Substitutions in an antibody Fv against a pyrin domain-containing protein

Target, a pyrin domain-containing protein from Theria (possibly one domain of it): MGITPRNILMNILEDLIEEELKKFKFQLEDPPLKDFGPLPRSQLHSAQPVDLAELLIRHYGVNYAVEVTKAVLEIINQRDLVEKLEQAIEKGKNRSN

Starting heavy and light variable domains, each numbered sequentially: VH: EVQLVESGGGLVQPGGSLRLSCAASGFTSSSSYMHWVRQAPGKGLEWVARIFTGSGDKRYADSVKGRFTISADTSKNTAYLQMNSLRAEDTAVYYCSRPYVPGSGREDVWGQGTLVTVSS VL: DIQMTQSPSSLSASVGDRVTITCRASQDIGDDLAWYQQKPGKAPKLLIYSADTLASGVPSRFSGSRSGTDFTLTISSLQPEDFATYYCQQEDLYSTTFGQGTKVEIK

Here is the predicted structure of the unmutated complex.
């Protein structure tokens, strides 16, 4: 479990099997948060979880990257991973304080 | 035209309470981060709190934890800062802001600020 | 928590001077650093985000750079409207941190 935002997102995305990762990437082409531009399909096509974590952070910033990730995970019915993501963030908060 | 307008500042005694409002116009504040940042007279900027209006997730600076509560009412397009147990060191101009987002091209937005004075 | 140490606290310069301001982060923050300008009585205005990217409408005389945990804001040729206070800012998942500020005054 990493303590950086990149590691947190990467670890969550690594729990998606290939079919679920494809669904996740598909949703990023039309992201669920209003007024946020899509990630280009050309960048998503071959992206692995580590690449996705970096793309999300560069495109949305650290905090919105987390919110987009949670929203997409809910859409593809991965509520367990939403809970894991929230728990990983909360655990990091306790260490930083 | 995108605007944020703070209100609710004023003079209050130590130990008192005050509620600040940040009214947004020209954009919908749903699914947005909104921040409160303060600046004591002659001093630098100090972040106070933030909220993500989509989920209600909130973060606070250590200096205000337990005394201040950030909230939002998306139906009114407004964020709030409830300030309790006020101290002299809370005296500042309070700004609300919507941070810049790289991928959206949306500019950062700040209000004009509202002055809070905590004094006997 | 991440601390941002900004220097100098103030400087005096003439129109046309090259001005540099630095921030040092207490740990690796990648490129997650912004620079803000604030004039007296006004709200701050974003100049630079992601360490080196100019915000929309900001003149090209402003630039940002990173070397490890050291970040620099440069004004290549100071103009009268650039006399202001400058802040670096870092944001993570838990908090936001501003540097102490650098006041740029006319000589």
């Amino acid at each position: 479990m990493g303590i950086t935002p990149r590691n947190i997102l990467m670890n969550i995305l690594e729990d998606l099997i290939e079919e679920e990762l494809k669904k996740f990437k598909f949703q990023l082409e039309d992201p669920p948060l209003k007024d946020f531009g899509p990630l280009p399909r050309s960048q998503l096509h071959s992206a692995q979880p580590v690449d996705l974590a970096e793309l999300l952070i560069r495109h949305y910033g650290v905090n919105y990257a987390v919110e987009v990730t949670k929203a997409v995970l809910e859409i593809i019915n991965q509520r367990d991973l939403v809970e894991k993501l929230e728990q990983a963030i909360e655990k990091g908060k306790n260490r930083s304080n | 035209e995108v605007q944020l307008v703070e209100s609710g500042g004023g003079l209050v005694q130590p130990g008192g309470s005050l509620r600040l409002s940040c009214a947004a116009s020209g954009f919908t504040s749903s699914s947005s981060y909104m921040h409160w940042v303060r600046q004591a007279p002659g001093k630098g900027l100090e972040w106070v709190a933030r909220i993500f209006t989509g989920s209600g997730d909130k973060r606070y600076a250590d200096s205000v934890k337990g005394r201040f509560t950030i909230s939002a009412d998306t139906s009114k397009n407004t964020a709030y800062l409830q300030m309790n147990s006020l101290r002299a060191e809370d005296t500042a101009v309070y700004y609300c802001s919507r941070p810049y987002v790289p991928g959206s091209g949306r500019e950062d937005v700040w209000g004009q600020g509202t002055l809070v004075t905590v004094s006997s | 928590d991440i601390q941002m140490t900004q220097s100098p606290s103030s400087l005096s310069a003439s129109v046309g001077d090259r001005v540099t301001i630095t921030c040092r982060a207490s740990q690796d923050i990648g490129d997650d650093l912004a620079w803000y300008q604030q004039k007296p009585g006004k709200a701050p205005k974003l100049l630079i985000y992601s360490a080196d990217t100019l915000a929309s409408g900001v003149p090209s005389r402003f630039s940002g750079s990173r070397s490890g945990t050291d970040f620099t804001l440069t004004i290549s040729s100071l103009q009268p409207e650039d006399f202001a206070t400058y802040y670096c800012q870092q944001e993570d998942l838990y908090s936001t941190t501003f540097g102490q500020g650098t006041k740029v005054e006319i000589k």

All structures and effects described here were computed, and none was measured.

Mutant 1. Heavy S55R was predicted to be neutral. In CDR-H2, S55 had only grazed target E67. The arginine formed salt bridges with target E67 and E74, but also lay against target K70, whose like charge may have offset the gain. The starting design remained the template.

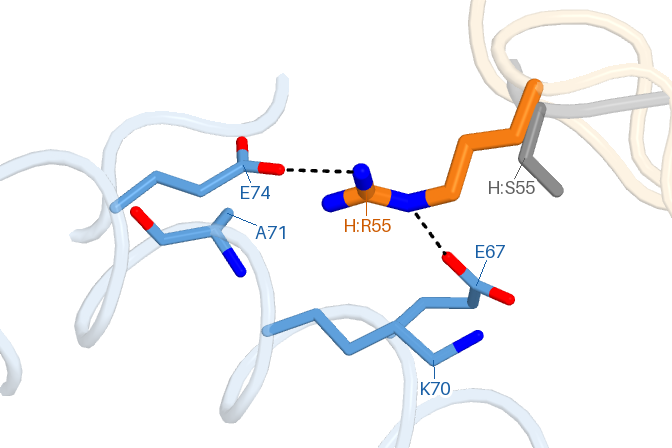
Heavy S55R near target E67, K70 and E74, with the old side chain gray, the new one orange and target residues blue. Each close-up shows one of several predicted models, with close polar atoms joined by dashes; only those that persist from model to model count as bonds in the text.

Mutant 2. With heavy F52W + light D32A + light L93Q, predicted affinity fell sharply. Heavy F52 had packed against target Y64 and E67, light L93 against target P5, V62 and N63, and light D32 had just reached target V62. The mutant could not be placed reliably on the target, so its contacts offered no explanation.

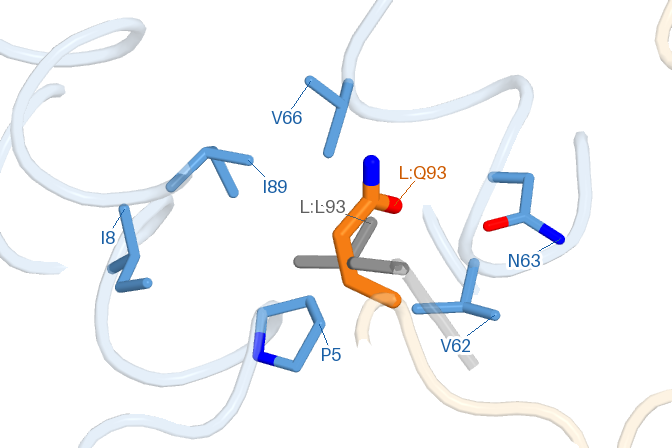
Light L93Q with target P5, V62 and N63.

Mutant 3. Heavy Y33I + heavy R59K + light L93I was predicted to be deleterious. Heavy I33 kept the contacts with target N63 and Y64, except for tyrosine's hydrogen bond to the N63 backbone, and no longer packed on target E67. Heavy K59 made no stable contact, whereas R59 had sat near the like-charged target K93. Light I93 retained leucine's contacts and added target I89. Loss of the ring at heavy 33 was a plausible cause, though not an isolated one.

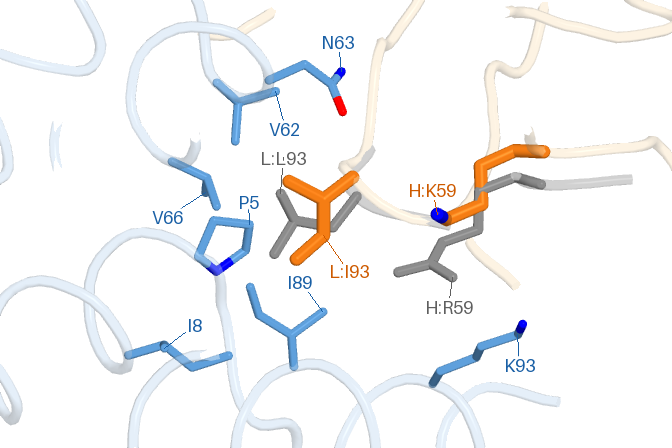
Light L93I and heavy R59K with target P5, V62, N63, I89 and K93.

Mutant 4. Heavy Y33G + heavy S104K + light D32N + light L93S had a strongly negative predicted effect. No dependable complex emerged. Heavy S104 and light D32 had been marginal contacts, but heavy Y33 and light L93 had both packed against target N63 and its neighbors. Stripping away these large side chains probably removed much of the contact surface.

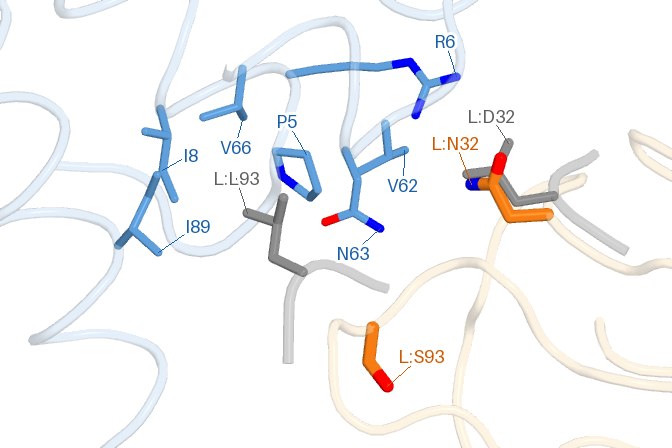
Light L93S and light D32N, laid onto the template's pose, with target P5, R6, V62 and N63.

Mutant 5. Heavy R106W + light D32V + light E91H left predicted affinity about the same. Heavy W106 packed on target D35 and F36, and light V32 on target V62, where the old residues had made only glancing contact. Light H91, however, lacked glutamate's hydrogen bond to target N63, and light L93 lost its packing there too. The gains and losses may have cancelled, and the template was kept.

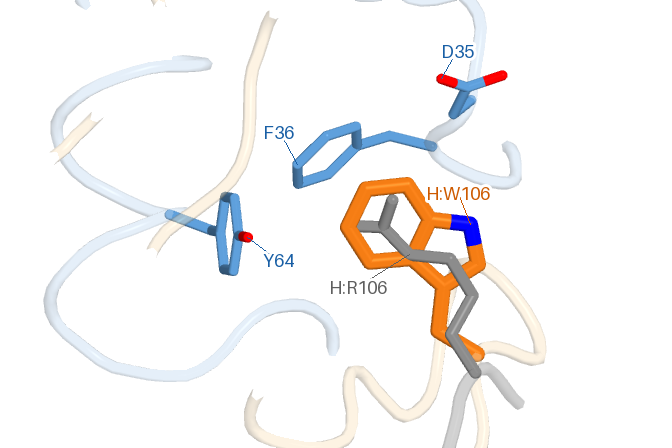
Heavy R106W with target D35, F36 and Y64.

Mutant 6. For heavy P102I + heavy G103L + heavy S104D, predicted affinity was lower. In CDR-H3, I102 packed on target H59 and Y60, which proline had only skimmed. L103 packed on target G37 but lost glycine's backbone hydrogen bond with target H59, and D104 gave up serine's faint contact with target D35. The extra packing apparently did not make up for disturbing the loop's backbone contact.

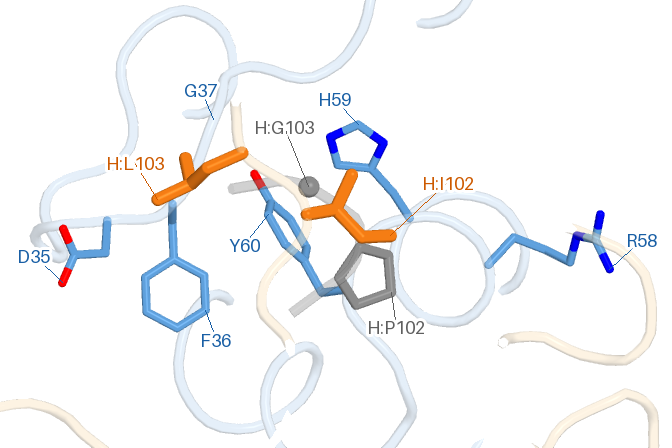
Heavy G103L and heavy P102I with target G37, H59 and Y60, the old binder laid onto the new pose.

Mutant 7. Heavy S104K + light D92N + light Y94R was predicted to be strongly deleterious. The complex was too uncertain to interpret. In the template, the light D92 backbone had hydrogen-bonded to target N63, while light Y94 had packed on target I89, G92 and K93 and hydrogen-bonded to the I89 backbone. Replacing that ring with a positive charge beside target K93 may have been costly, but was not tested alone.

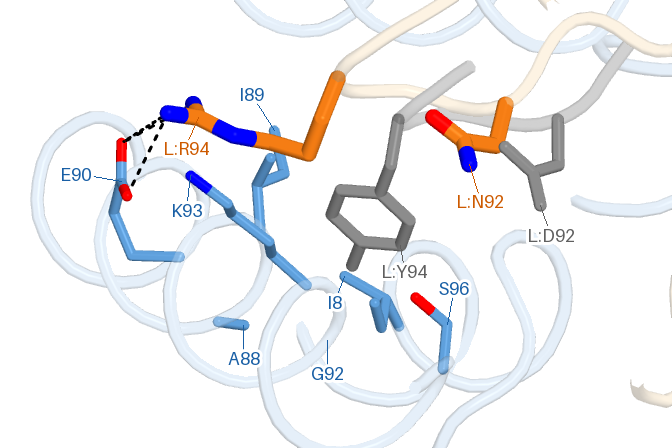
Light Y94R and light D92N with target I89, G92 and K93.

Mutant 8. The predicted effect of heavy R106Q was neutral. Arginine had brushed target D35, F36 and Y64, and glutamine held no lasting contact. Together with the tryptophan in mutant 5, this suggested a tolerant position at the edge of the interface. The substitution was not carried forward.

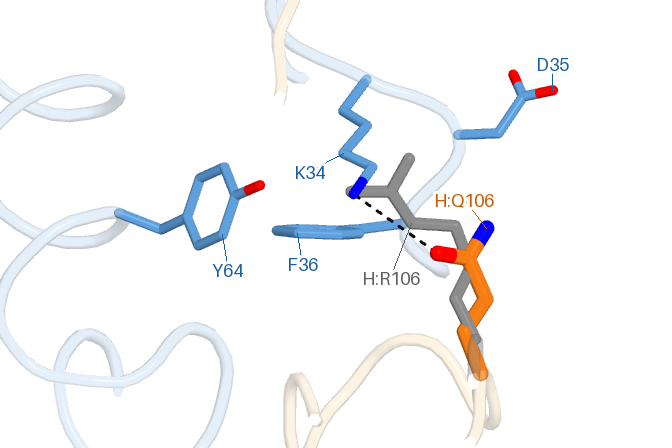
Heavy R106Q with target D35, F36 and Y64.

Mutant 9. Heavy S32T + heavy P102Y + light L93V lowered predicted affinity. Heavy T32 gained a hydrogen bond to target Y64, and heavy Y102 packed on target Y60 and G61. The shorter light V93 kept target P5 and V62 but lost N63. Elsewhere, heavy V101 came away from target Y64, and light Y94 lost its hydrogen bond to target I89. The new contacts thus seemed to come at the expense of established ones.

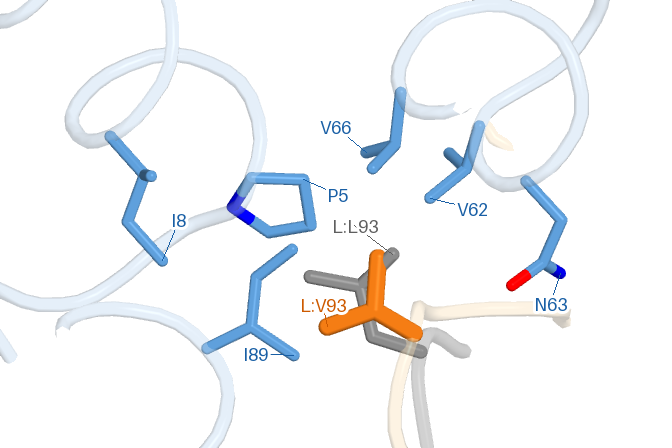
Light L93V with target P5, V62 and N63.

Mutant 10. With heavy S31T + heavy G103A + light L93I + light Y94P, predicted affinity was far lower. No credible binding arrangement was found. Heavy S31 had been peripheral, but heavy G103 had bonded to the target H59 backbone, and light L93 and Y94 had supplied the packing of CDR-L3. Proline both removes the ring and constrains the loop, making light Y94P a possible culprit.

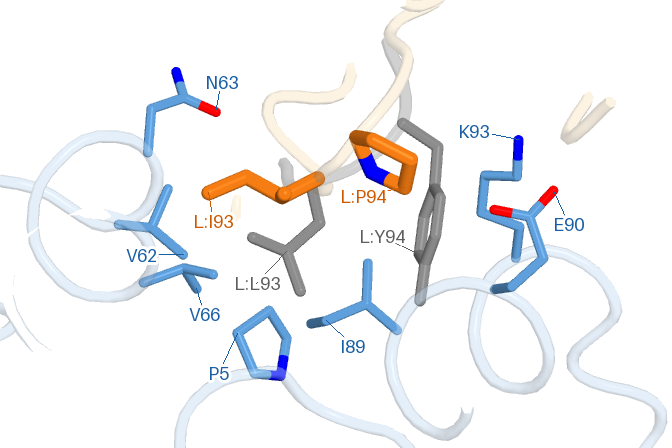
Light L93I and light Y94P with target P5, V62, I89 and K93.

Mutant 11. Heavy S31N + heavy Y33N + heavy F52A + heavy S55R had a negative predicted effect. N31 gained packing on target K34 and a hydrogen bond to target D35. R55 formed salt bridges with target E74 and E86 but approached the like-charged target K70 and R79. Meanwhile N33 kept only target Y64, losing N63 and E67, and A52 kept only target E67. The added polar contacts apparently could not replace the aromatic packing.

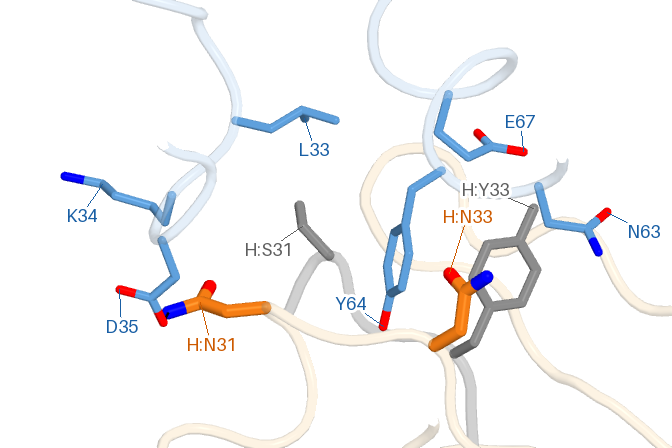
Heavy Y33N and heavy S31N with target K34, D35, N63, Y64 and E67.

Mutant 12. Light L93E alone caused a large fall in predicted affinity. Leucine had lain against target P5, V62 and N63, and with glutamate the Fv had no well-defined position. A charge on this largely nonpolar patch would probably shed water without finding a partner. This fitted the large falls in the mutants carrying glutamine or serine here. Isoleucine and valine had also appeared only in deleterious combinations, so hydrophobicity alone was not shown to be enough.

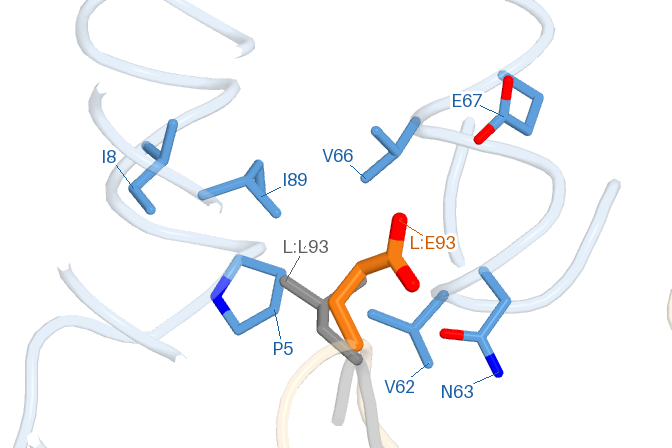
Light L93E with target P5, I8, V62 and N63.

Mutant 13. Heavy V101P was predicted to be beneficial. Valine had packed on target Y60 and Y64, and proline kept both and added target F36. Nearby, heavy P99 gained a backbone hydrogen bond to target Y64 and heavy P102 packed on target H59, although heavy F52 lost Y64. Proline sits well against aromatic rings and may also have held CDR-H3 in a suitable shape. This mutant became the template.

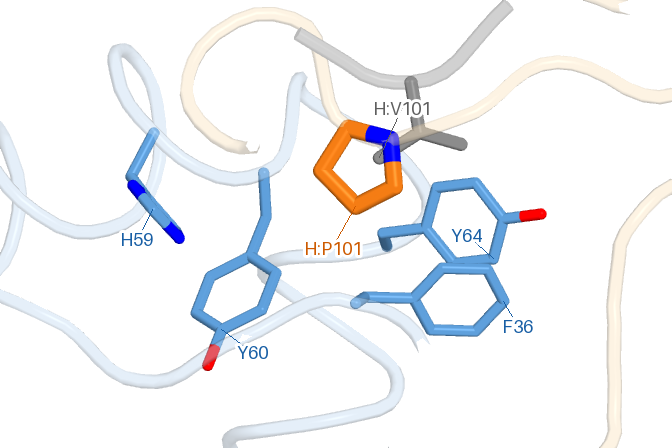
Heavy V101P with target F36, H59, Y60 and Y64.

Mutant 14. Heavy R106K did not appreciably change predicted affinity. In the new template, arginine had hydrogen-bonded to the backbone of target D35, and lysine formed a salt bridge with that residue instead. Trading these polar contacts seemed to matter little, as expected at a tolerant position. R106 was retained.

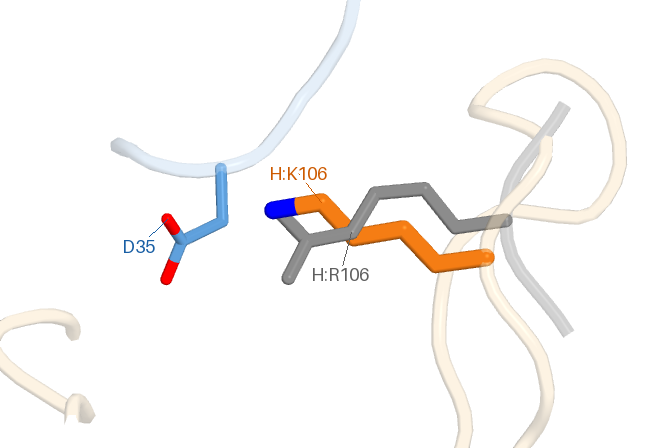
Heavy R106K with target D35.

Mutant 15. Heavy P99W was predicted to be neutral. Both residues hydrogen-bonded to target Y64 through the backbone, and the large ring added no contact of its own, which probably explained the indifference. Heavy F52 regained target Y64, while light S50 lost a backbone hydrogen bond to target R58. The template was unchanged.

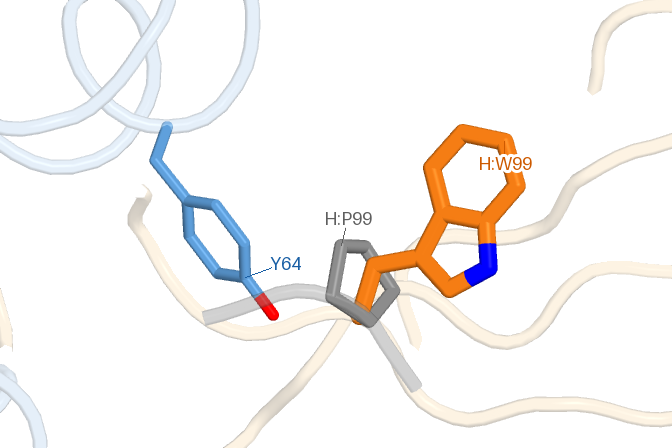
Heavy P99W with target Y64.

Mutant 16. Predicted affinity for heavy G103N was lower than for the template. Glycine's backbone-to-backbone hydrogen bond with target H59 gave way to one from the asparagine side chain. Heavy P102 also lost target H59, and light S50 lost target R58, despite some gains in CDR-H2. With the leucine and alanine of mutants 6 and 10, this suggested that the loop needs glycine's small size or flexibility to lie close to the target.

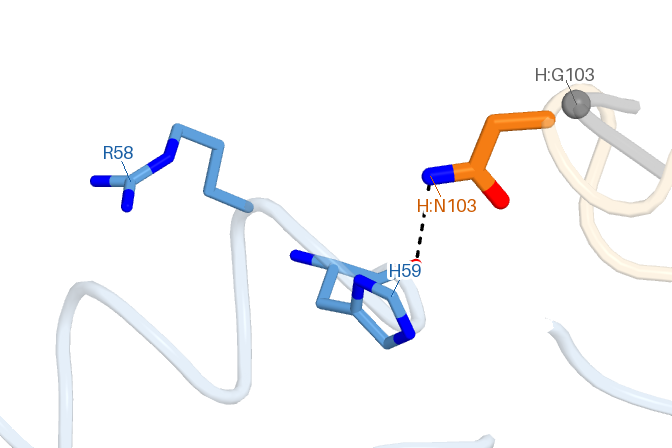
Heavy G103N with target R58 and H59, the old binder laid onto the new pose.

Mutant 17. With heavy S31D + heavy R59Y + heavy P102R + light Y94W, predicted affinity rose. Heavy Y59 packed on target K93, replacing a like-charge encounter, and heavy K58 gained a backbone hydrogen bond to the same lysine. Heavy R102 gave up packing on target H59 and G61 but kept Y60 and bonded to its backbone. Light W94 traded packing on target I89 for I8 and lost a hydrogen bond to the K93 backbone. Heavy D31 remained marginal. Relief of repulsion at target K93 was a plausible contributor, but no substitution was isolated. All four entered the template.

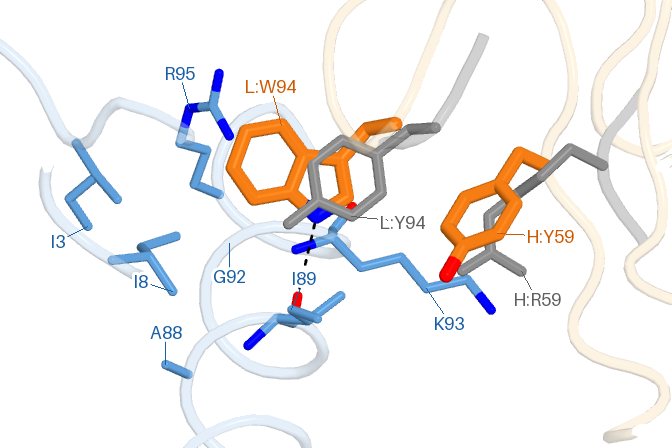
Light Y94W and heavy R59Y with target I8, I89, G92 and K93.

Mutant 18. Heavy Y33F + heavy Y100R + light W94Y had a positive predicted effect. Heavy F33 kept the packing on target N63, Y64 and E67 and the backbone hydrogen bond to Y64. It lost the hydroxyl's bond to target E67, which gained one from heavy S55. Heavy R100 lacked tyrosine's packing on target D35, and the restored light Y94 packed on target I89, G92 and K93. Heavy D31 now bonded to the target K34 backbone, and heavy F52 reached target L33. Other contacts with target D35 were lost, so the gain had no clear structural cause. All three substitutions were kept.

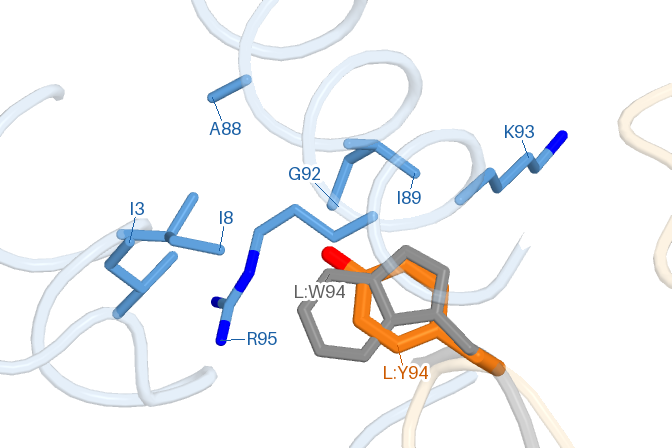
Light W94Y with target I8, I89, G92 and K93.

Mutant 18 was the best design overall, with a confidently modelled interface and a predicted affinity far higher than at the start. It carried heavy S31D + Y33F + R59Y + Y100R + V101P + P102R, and its light chain had returned to the starting sequence.

Final sequences: VH: EVQLVESGGGLVQPGGSLRLSCAASGFTSSDSFMHWVRQAPGKGLEWVARIFTGSGDKYYADSVKGRFTISADTSKNTAYLQMNSLRAEDTAVYYCSRPRPRGSGREDVWGQGTLVTVSS VL: DIQMTQSPSSLSASVGDRVTITCRASQDIGDDLAWYQQKPGKAPKLLIYSADTLASGVPSRFSGSRSGTDFTLTISSLQPEDFATYYCQQEDLYSTTFGQGTKVEIK

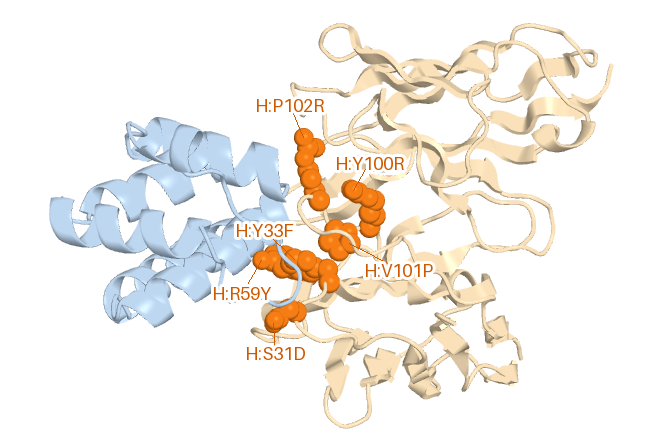
The final complex, with the target pale blue, the binder pale orange and side chains that differ from the start as orange spheres.

The predictions favored aromatic packing on the target helix bearing N63, Y64 and E67, supplied by heavy 33 and F52. At heavy 33 the ring appeared to matter more than the hydroxyl. Target N63 also took hydrogen bonds from heavy R50, light E91 and the light D92 backbone. In CDR-H3, proline was favored at heavy 101, against target Y64, and glycine at heavy 103, bonded to the target G37 and H59 backbones. Each was supported by a single substitution. Heavy R102 lay along target R58, H59 and Y60, although its own contribution was not isolated.

Leucine was favored at light 93, against target P5 and V62, and aromatic rings at light 94 and heavy 59, against target I89 and K93. The predictions argued against a negative charge at light 93 and a side chain at heavy 103. With less certainty, since they came in combinations, they also disfavored other polar residues at light 93 and the loss of rings at heavy 33, heavy 52 or light 94. Extra salt bridges from heavy 55, added bulk at heavy 99 and changes at heavy 106 brought no predicted benefit.